# Minibinder design against a Ruminobacter acyl-CoA thioester hydrolase

The target is an acyl-CoA thioester hydrolase from Ruminobacter. The site spans a strand carrying alternating greasy and charged side chains, nearby hydrophobic loops and a helical arginine. All structures and binding effects here are computed, and none are measured.

Target sequence: MSHLYTFESHQKVQFYDCDPMGVVWHGNYLKYLEVARGEFLDFIGYGYRRIRDDGNFFPIVDERMKYLHSLRLGDEFTVVVYLDEYVNRLVHSFEIIRDGEICVKAKTVQVCLPVSGSELSFFMPQGFVNAVEALPGVSEKAGA

Starting binder, 78 residues: SEEEEEDEEEYERQMKAAKIIQKAMEEVLEAMKNGEDPEEILEKYAEQLNEEFGPYFDGGYVIEAIARFLAEYLEDKN

The binder meets the site mainly through helices 1 and 3. Each variant is compared with the baseline, the best design so far.

## Q22K and M25L

In binder helix 1, Q22 rests on target L113 and L120, and M25 on target F57, L113 and V115. This variant raises predicted affinity and becomes the baseline.

K22 keeps both contacts and adds hydrogen bonds to the target backbone at P114, V115 and G117, while L25 only grazes P114 and V115. Lysine's amine plausibly suits the loop's carbonyls, though neither edit is tested alone.

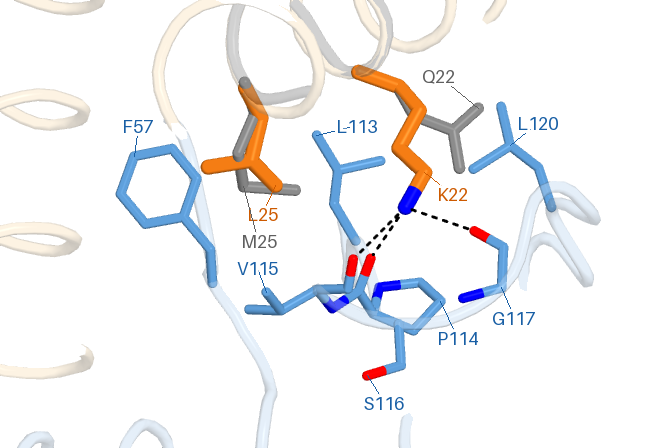
Q22K and M25L beside target F57, L113 and P114 to G117, with old side chains gray, new ones orange and target residues blue. Dashes in these pictures mark polar contacts in a single prediction; only those that persist from model to model count as bonds in the text.

## Y61K and I66L

In helix 3, Y61 packs against and hydrogen bonds to target E34, and I66 lies on target F57. The pair produces tighter predicted binding and joins the baseline.

K61 brushes target G27, L30 and E34, and L66 stays on target F57. Binder E10 gains a salt bridge to target R64, binder Y73 reaches target G55, and K22 loses its bond to target V115. The benefit may come from these indirect adjustments.

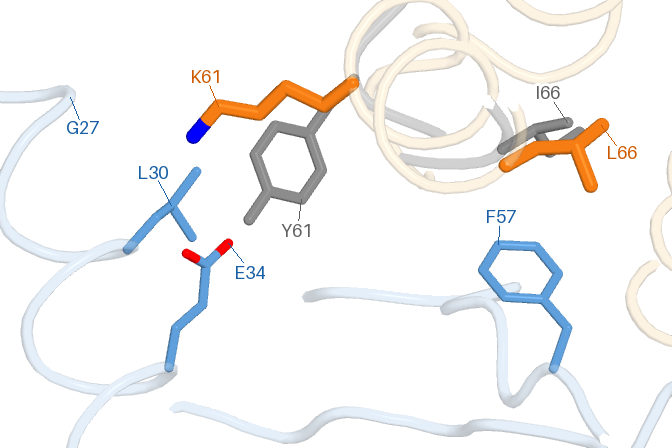
Y61K and I66L with target G27, L30, E34 and F57.

## K22Q and L42V

Binder K22 now packs on target L113 and F122 and bonds to the P114 and G117 backbone; L42, in helix 2, has no lasting target contact. The edits are neutral for predicted binding, so the baseline stands.

Q22 keeps the packing and bonds to the target E119 backbone, V42 stays out of contact, and binder K61 forms a salt bridge with target E34. Position 22 apparently can do without a positive charge.

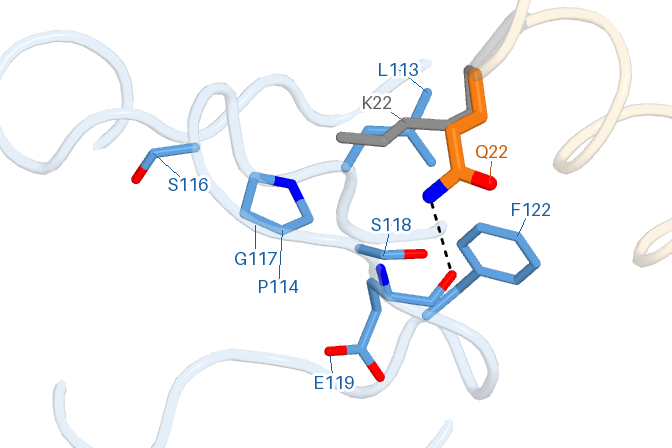
K22Q beside target L113, P114, G117, E119 and F122.

## Y56F and F69I

Binder Y56, in helix 2, shares a backbone hydrogen bond with target E63, and F69, in helix 3, lies against target R52, N56, F57 and V115. Carrying these edits, the modeled complex appears far less stable than the baseline.

No reliable pose emerges. Isoleucine may fail to cover the patch under the F69 ring, but the lost Y56 hydroxyl could also matter.

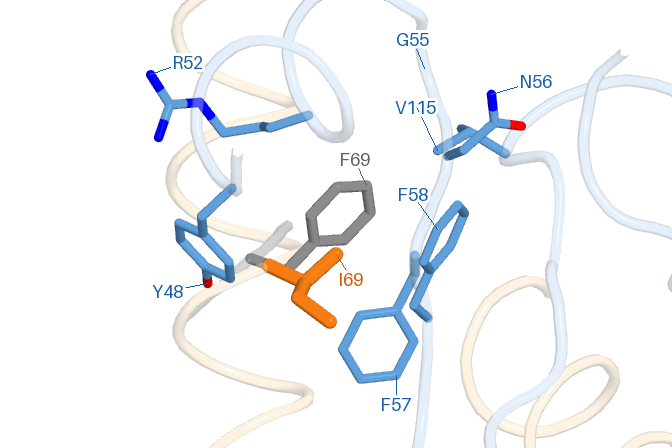
F69I, laid onto the baseline pose, with target R52, N56, F57 and V115.

## E10L and K61V

E10, in binder helix 1, forms a salt bridge with target R64, and K61 lightly touches target G27, L30 and E34. The modeled complex suggests no real change in binding, and the baseline stays.

L10 skims target D62, and V61 makes no steady contact. Both original interactions look peripheral.

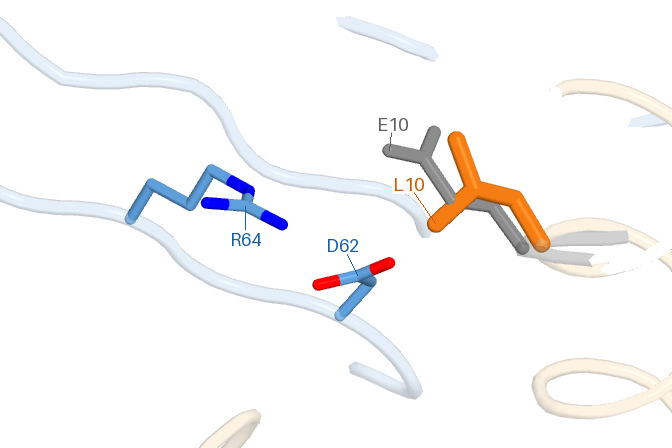
E10L with target D62 and R64.

## R13Q and K22N

R13, in binder helix 1, pairs with target D62, while K22 holds the target's P114 loop. Predicted affinity after these edits is sharply reduced.

The binder cannot be placed with confidence. Glutamine removes the charge pairing and asparagine may be too short to reach the loop; either could be responsible.

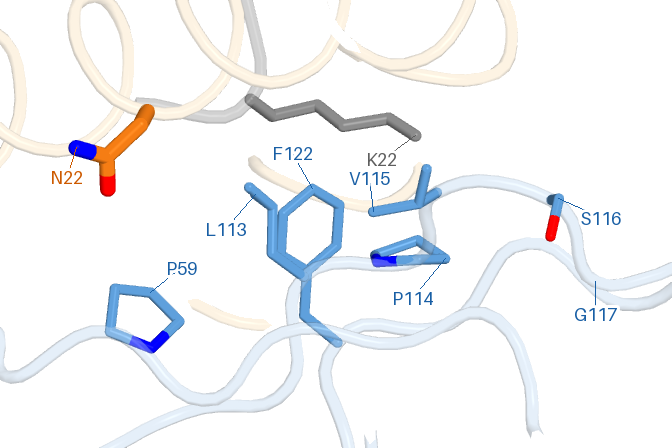
K22N beside target L113, P114, G117 and F122.

## E10P and K22E

These edits replace the binder's salt bridge to target R64 and its lysine at the P114 loop. Together they lower predicted affinity greatly.

The model finds no dependable pose. Since leucine is tolerated at 10, the lost bridge is an unlikely cause. Proline may disturb helix 1, and glutamate cannot donate hydrogen bonds to the loop's carbonyls.

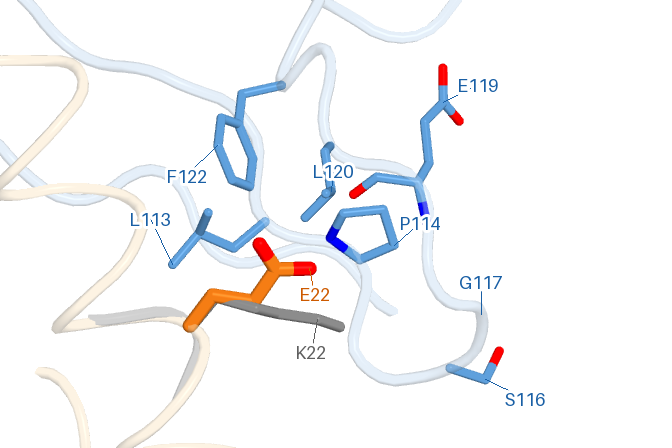
K22E, laid onto the baseline pose, near target P114, G117, E119 and F122.

## K19M and Y73H

Binder K19, in helix 1, leans on target F122, and Y73, in helix 3, on target G55 and V115. The pair leaves predicted binding essentially unaltered and is not carried forward.

M19 touches target L120 as well as F122, and H73 retains V115. A smaller ring seems sufficient there.

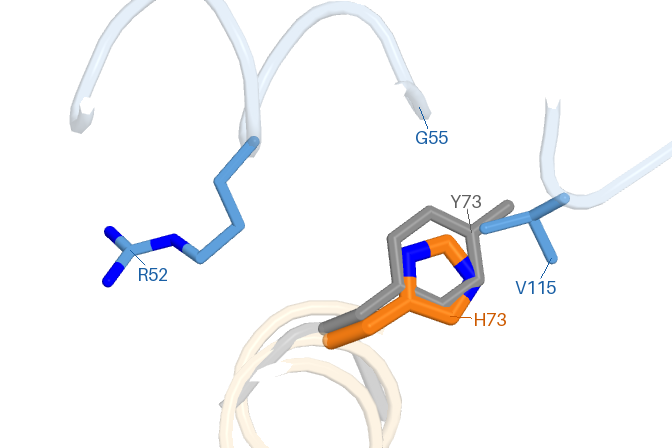
Y73H with target R52, G55 and V115.

## A17Y and Y73L

A17, in binder helix 1, sits on target V61, while Y73 covers target G55 and V115. This variant is strongly unfavorable for predicted binding.

Y17 still touches V61, but L73 contacts target R52 instead. Binder A18 and K19 leave target F122, and the backbone bond to target E63 disappears. A bulky residue at 17 may pry the binder away, with the missing ring at 73 possibly contributing.

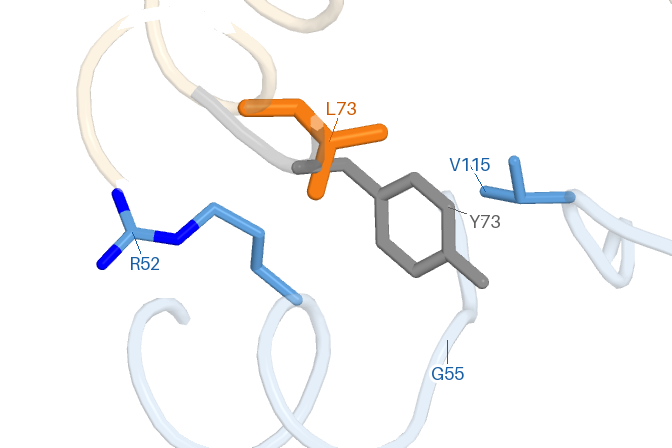
Y73L with target R52, G55 and V115.

## E10I and E72Q

Binder E10 bridges to target R64, and E72, in helix 3, packs and forms a salt bridge with target R52. Carrying both edits, the modeled complex appears about as stable as the baseline, which is kept.

I10 just reaches target D62. Q72 packs on R52 and hydrogen bonds to it, which probably substitutes for the charge pair.

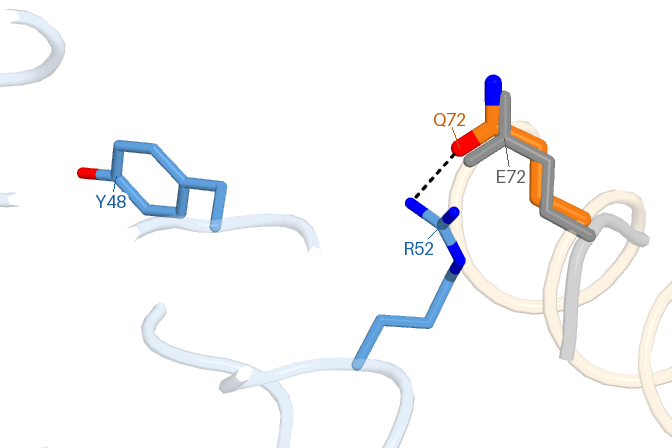
E72Q with target Y48 and R52.

## Q14E and L25F

In binder helix 1, Q14 nestles against target V61, D62 and V109, hydrogen bonding to D62 and R89; L25 touches target V115. The modeled complex suggests that these edits loosen binding considerably.

E14 gains a salt bridge to R89 but sits near the like-charged D62. F25 reaches target F57, L113 and V115, while binder Y11, K19 and Y73 lose contacts. Repulsion at 14 or crowding at 25 may outweigh the additions.

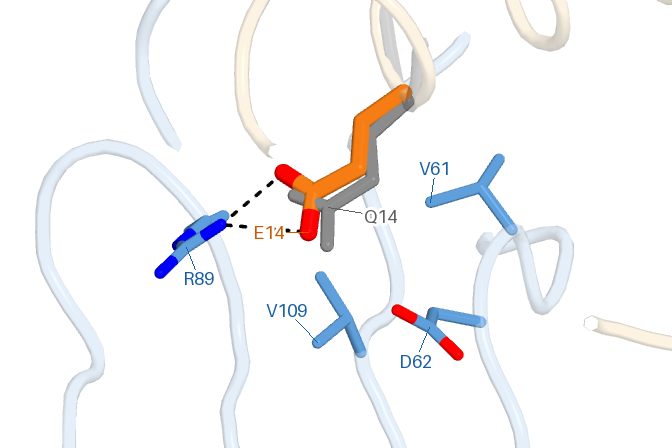
Q14E among target V61, D62, R89 and V109.

## Y56M and Y73K

Binder Y56 supplies the backbone bond to target E63, and Y73 rests on target G55 and V115. Predicted affinity after these edits is much reduced.

Neither new residue holds a contact, the pose shifts, and the salt bridges to target R64 and D62 break. One or both tyrosines probably help seat the binder.

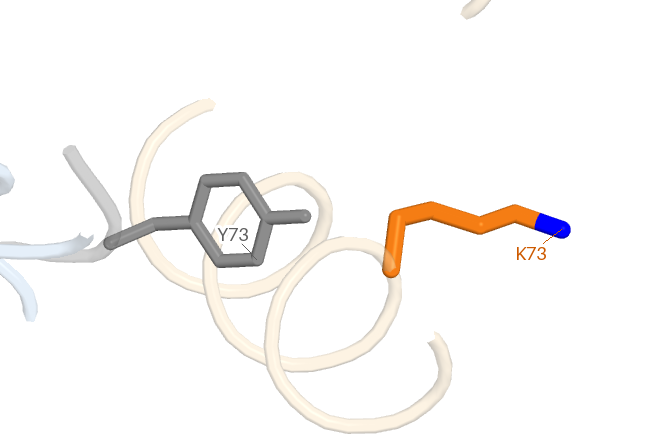
Y73K, with the old binder laid onto the new pose and no target residue close enough to draw.

## K22R and L66M

Binder K22 grips the target's P114 loop, and L66 lies on target F57. This pair keeps predicted affinity about the same, so the baseline remains.

R22 preserves the bonds to target P114 and G117 and packs on L113 and S118; M66 stays on target F57. Both replacements appear to do the same jobs.

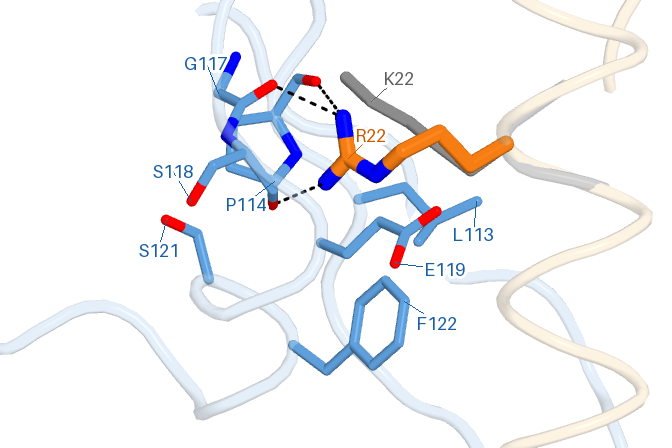
K22R beside target L113, P114, G117 and S118.

## L25M and K33E

In binder helix 1, L25 touches target V115, and K33 has no stable target contact. The edits produce little change in predicted binding and are not kept.

M25 regains target F57 and L113, and E33 stays out of contact. Wider packing at 25 seems to add little.

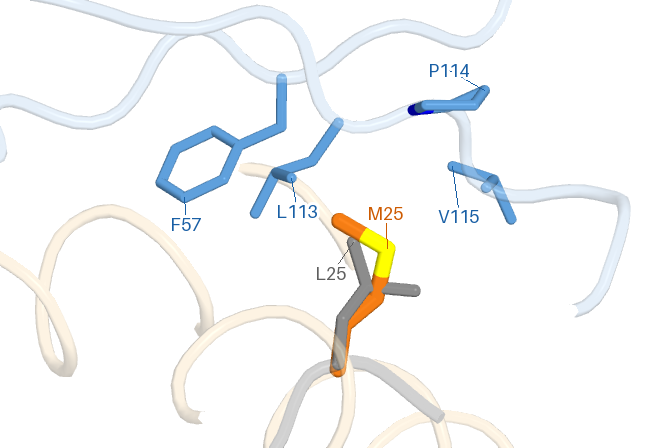
L25M with target F57, L113, P114 and V115.

## K22M and D76Y

Binder K22 bonds to the target's P114 loop; D76, in helix 3, pairs with target R52 despite lying near D53. This variant is highly unfavorable for predicted binding.

No trustworthy pose results. Methionine lacks lysine's hydrogen-bond donor and tyrosine removes a salt bridge, and their effects cannot be separated.

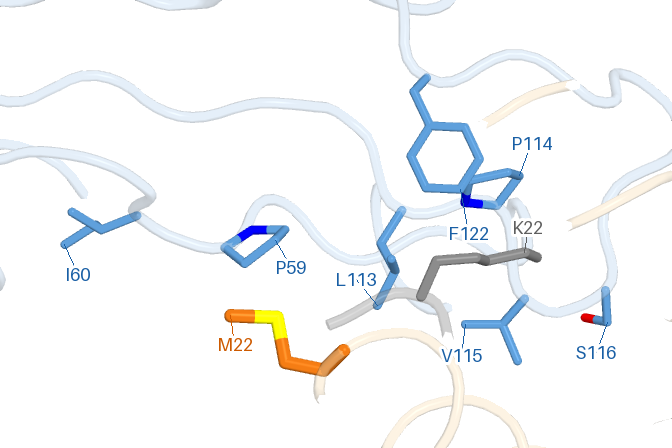
K22M beside target L113, P114, V115 and F122.

## L66Y and Y73E

Binder L66 packs on target F57, and Y73 on target G55 and V115. Carrying these edits, the modeled complex appears much less stable than the baseline.

Y66 still meets F57, but E73 has no steady partner. Binder A65 leaves target F57, and binder A18 and K19 leave target F122. Extra bulk at 66 or the lost ring at 73 may unseat the helices.

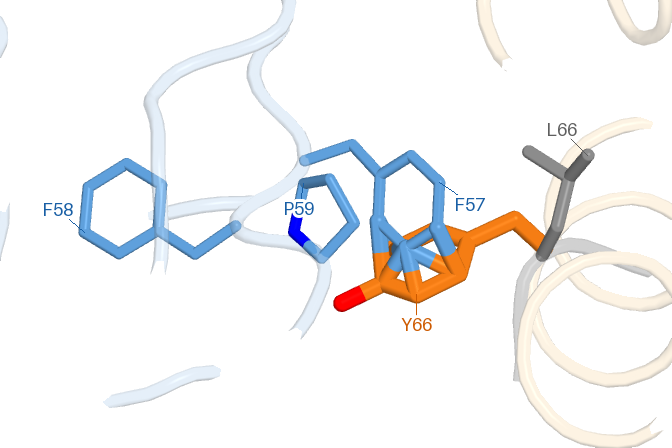
L66Y with target F57, F58 and P59.

## The final design

The best design carries Q22K, M25L, Y61K and I66L. It is predicted to bind better than the start, with a confidently modeled interface.

Final sequence: SEEEEEDEEEYERQMKAAKIIKKALEEVLEAMKNGEDPEEILEKYAEQLNEEFGPYFDGGKVIEALARFLAEYLEDKN

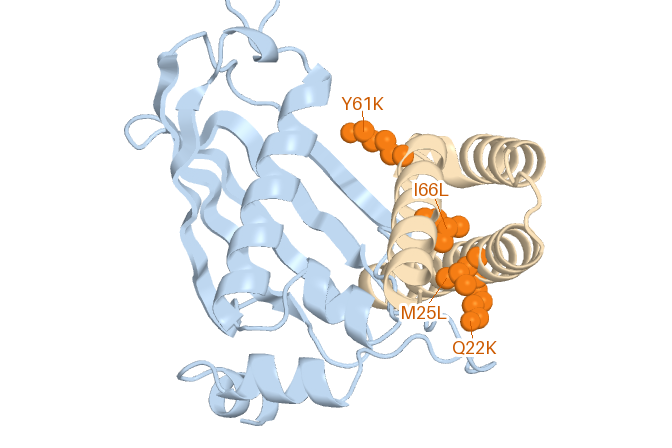
The final complex, target pale blue and binder pale orange, with side chains that differ from the start as orange spheres.

## What this target wants

The predictions favor hydrophobic coverage of target F57, V61, L113 and V115, bordered by polar contacts. Because edits come in pairs, each positional preference is an inference.

On binder helix 1, the favored pattern is R13 facing target D62, neutral Q14 between target D62 and R89, a small residue at 17, and leucine or methionine at 25. Position 22 suits a long hydrogen-bond donor: lysine, arginine or glutamine. In helix 2, Y56 is best retained. On helix 3, the models favor leucine or methionine at 66, F69, and tyrosine or histidine at 73, with D76 and glutamate or glutamine at 72 engaging target R52. Binder positions 10, 19 and 61 tolerate some change.

The changes to avoid are those seen in variants with large predicted losses: proline at 10, loss of charge at 13 or 76, acids at 14 or 22, asparagine or methionine at 22, large rings at 17, 25 or 66, replacement of Y56, and loss of the ring at 69 or 73.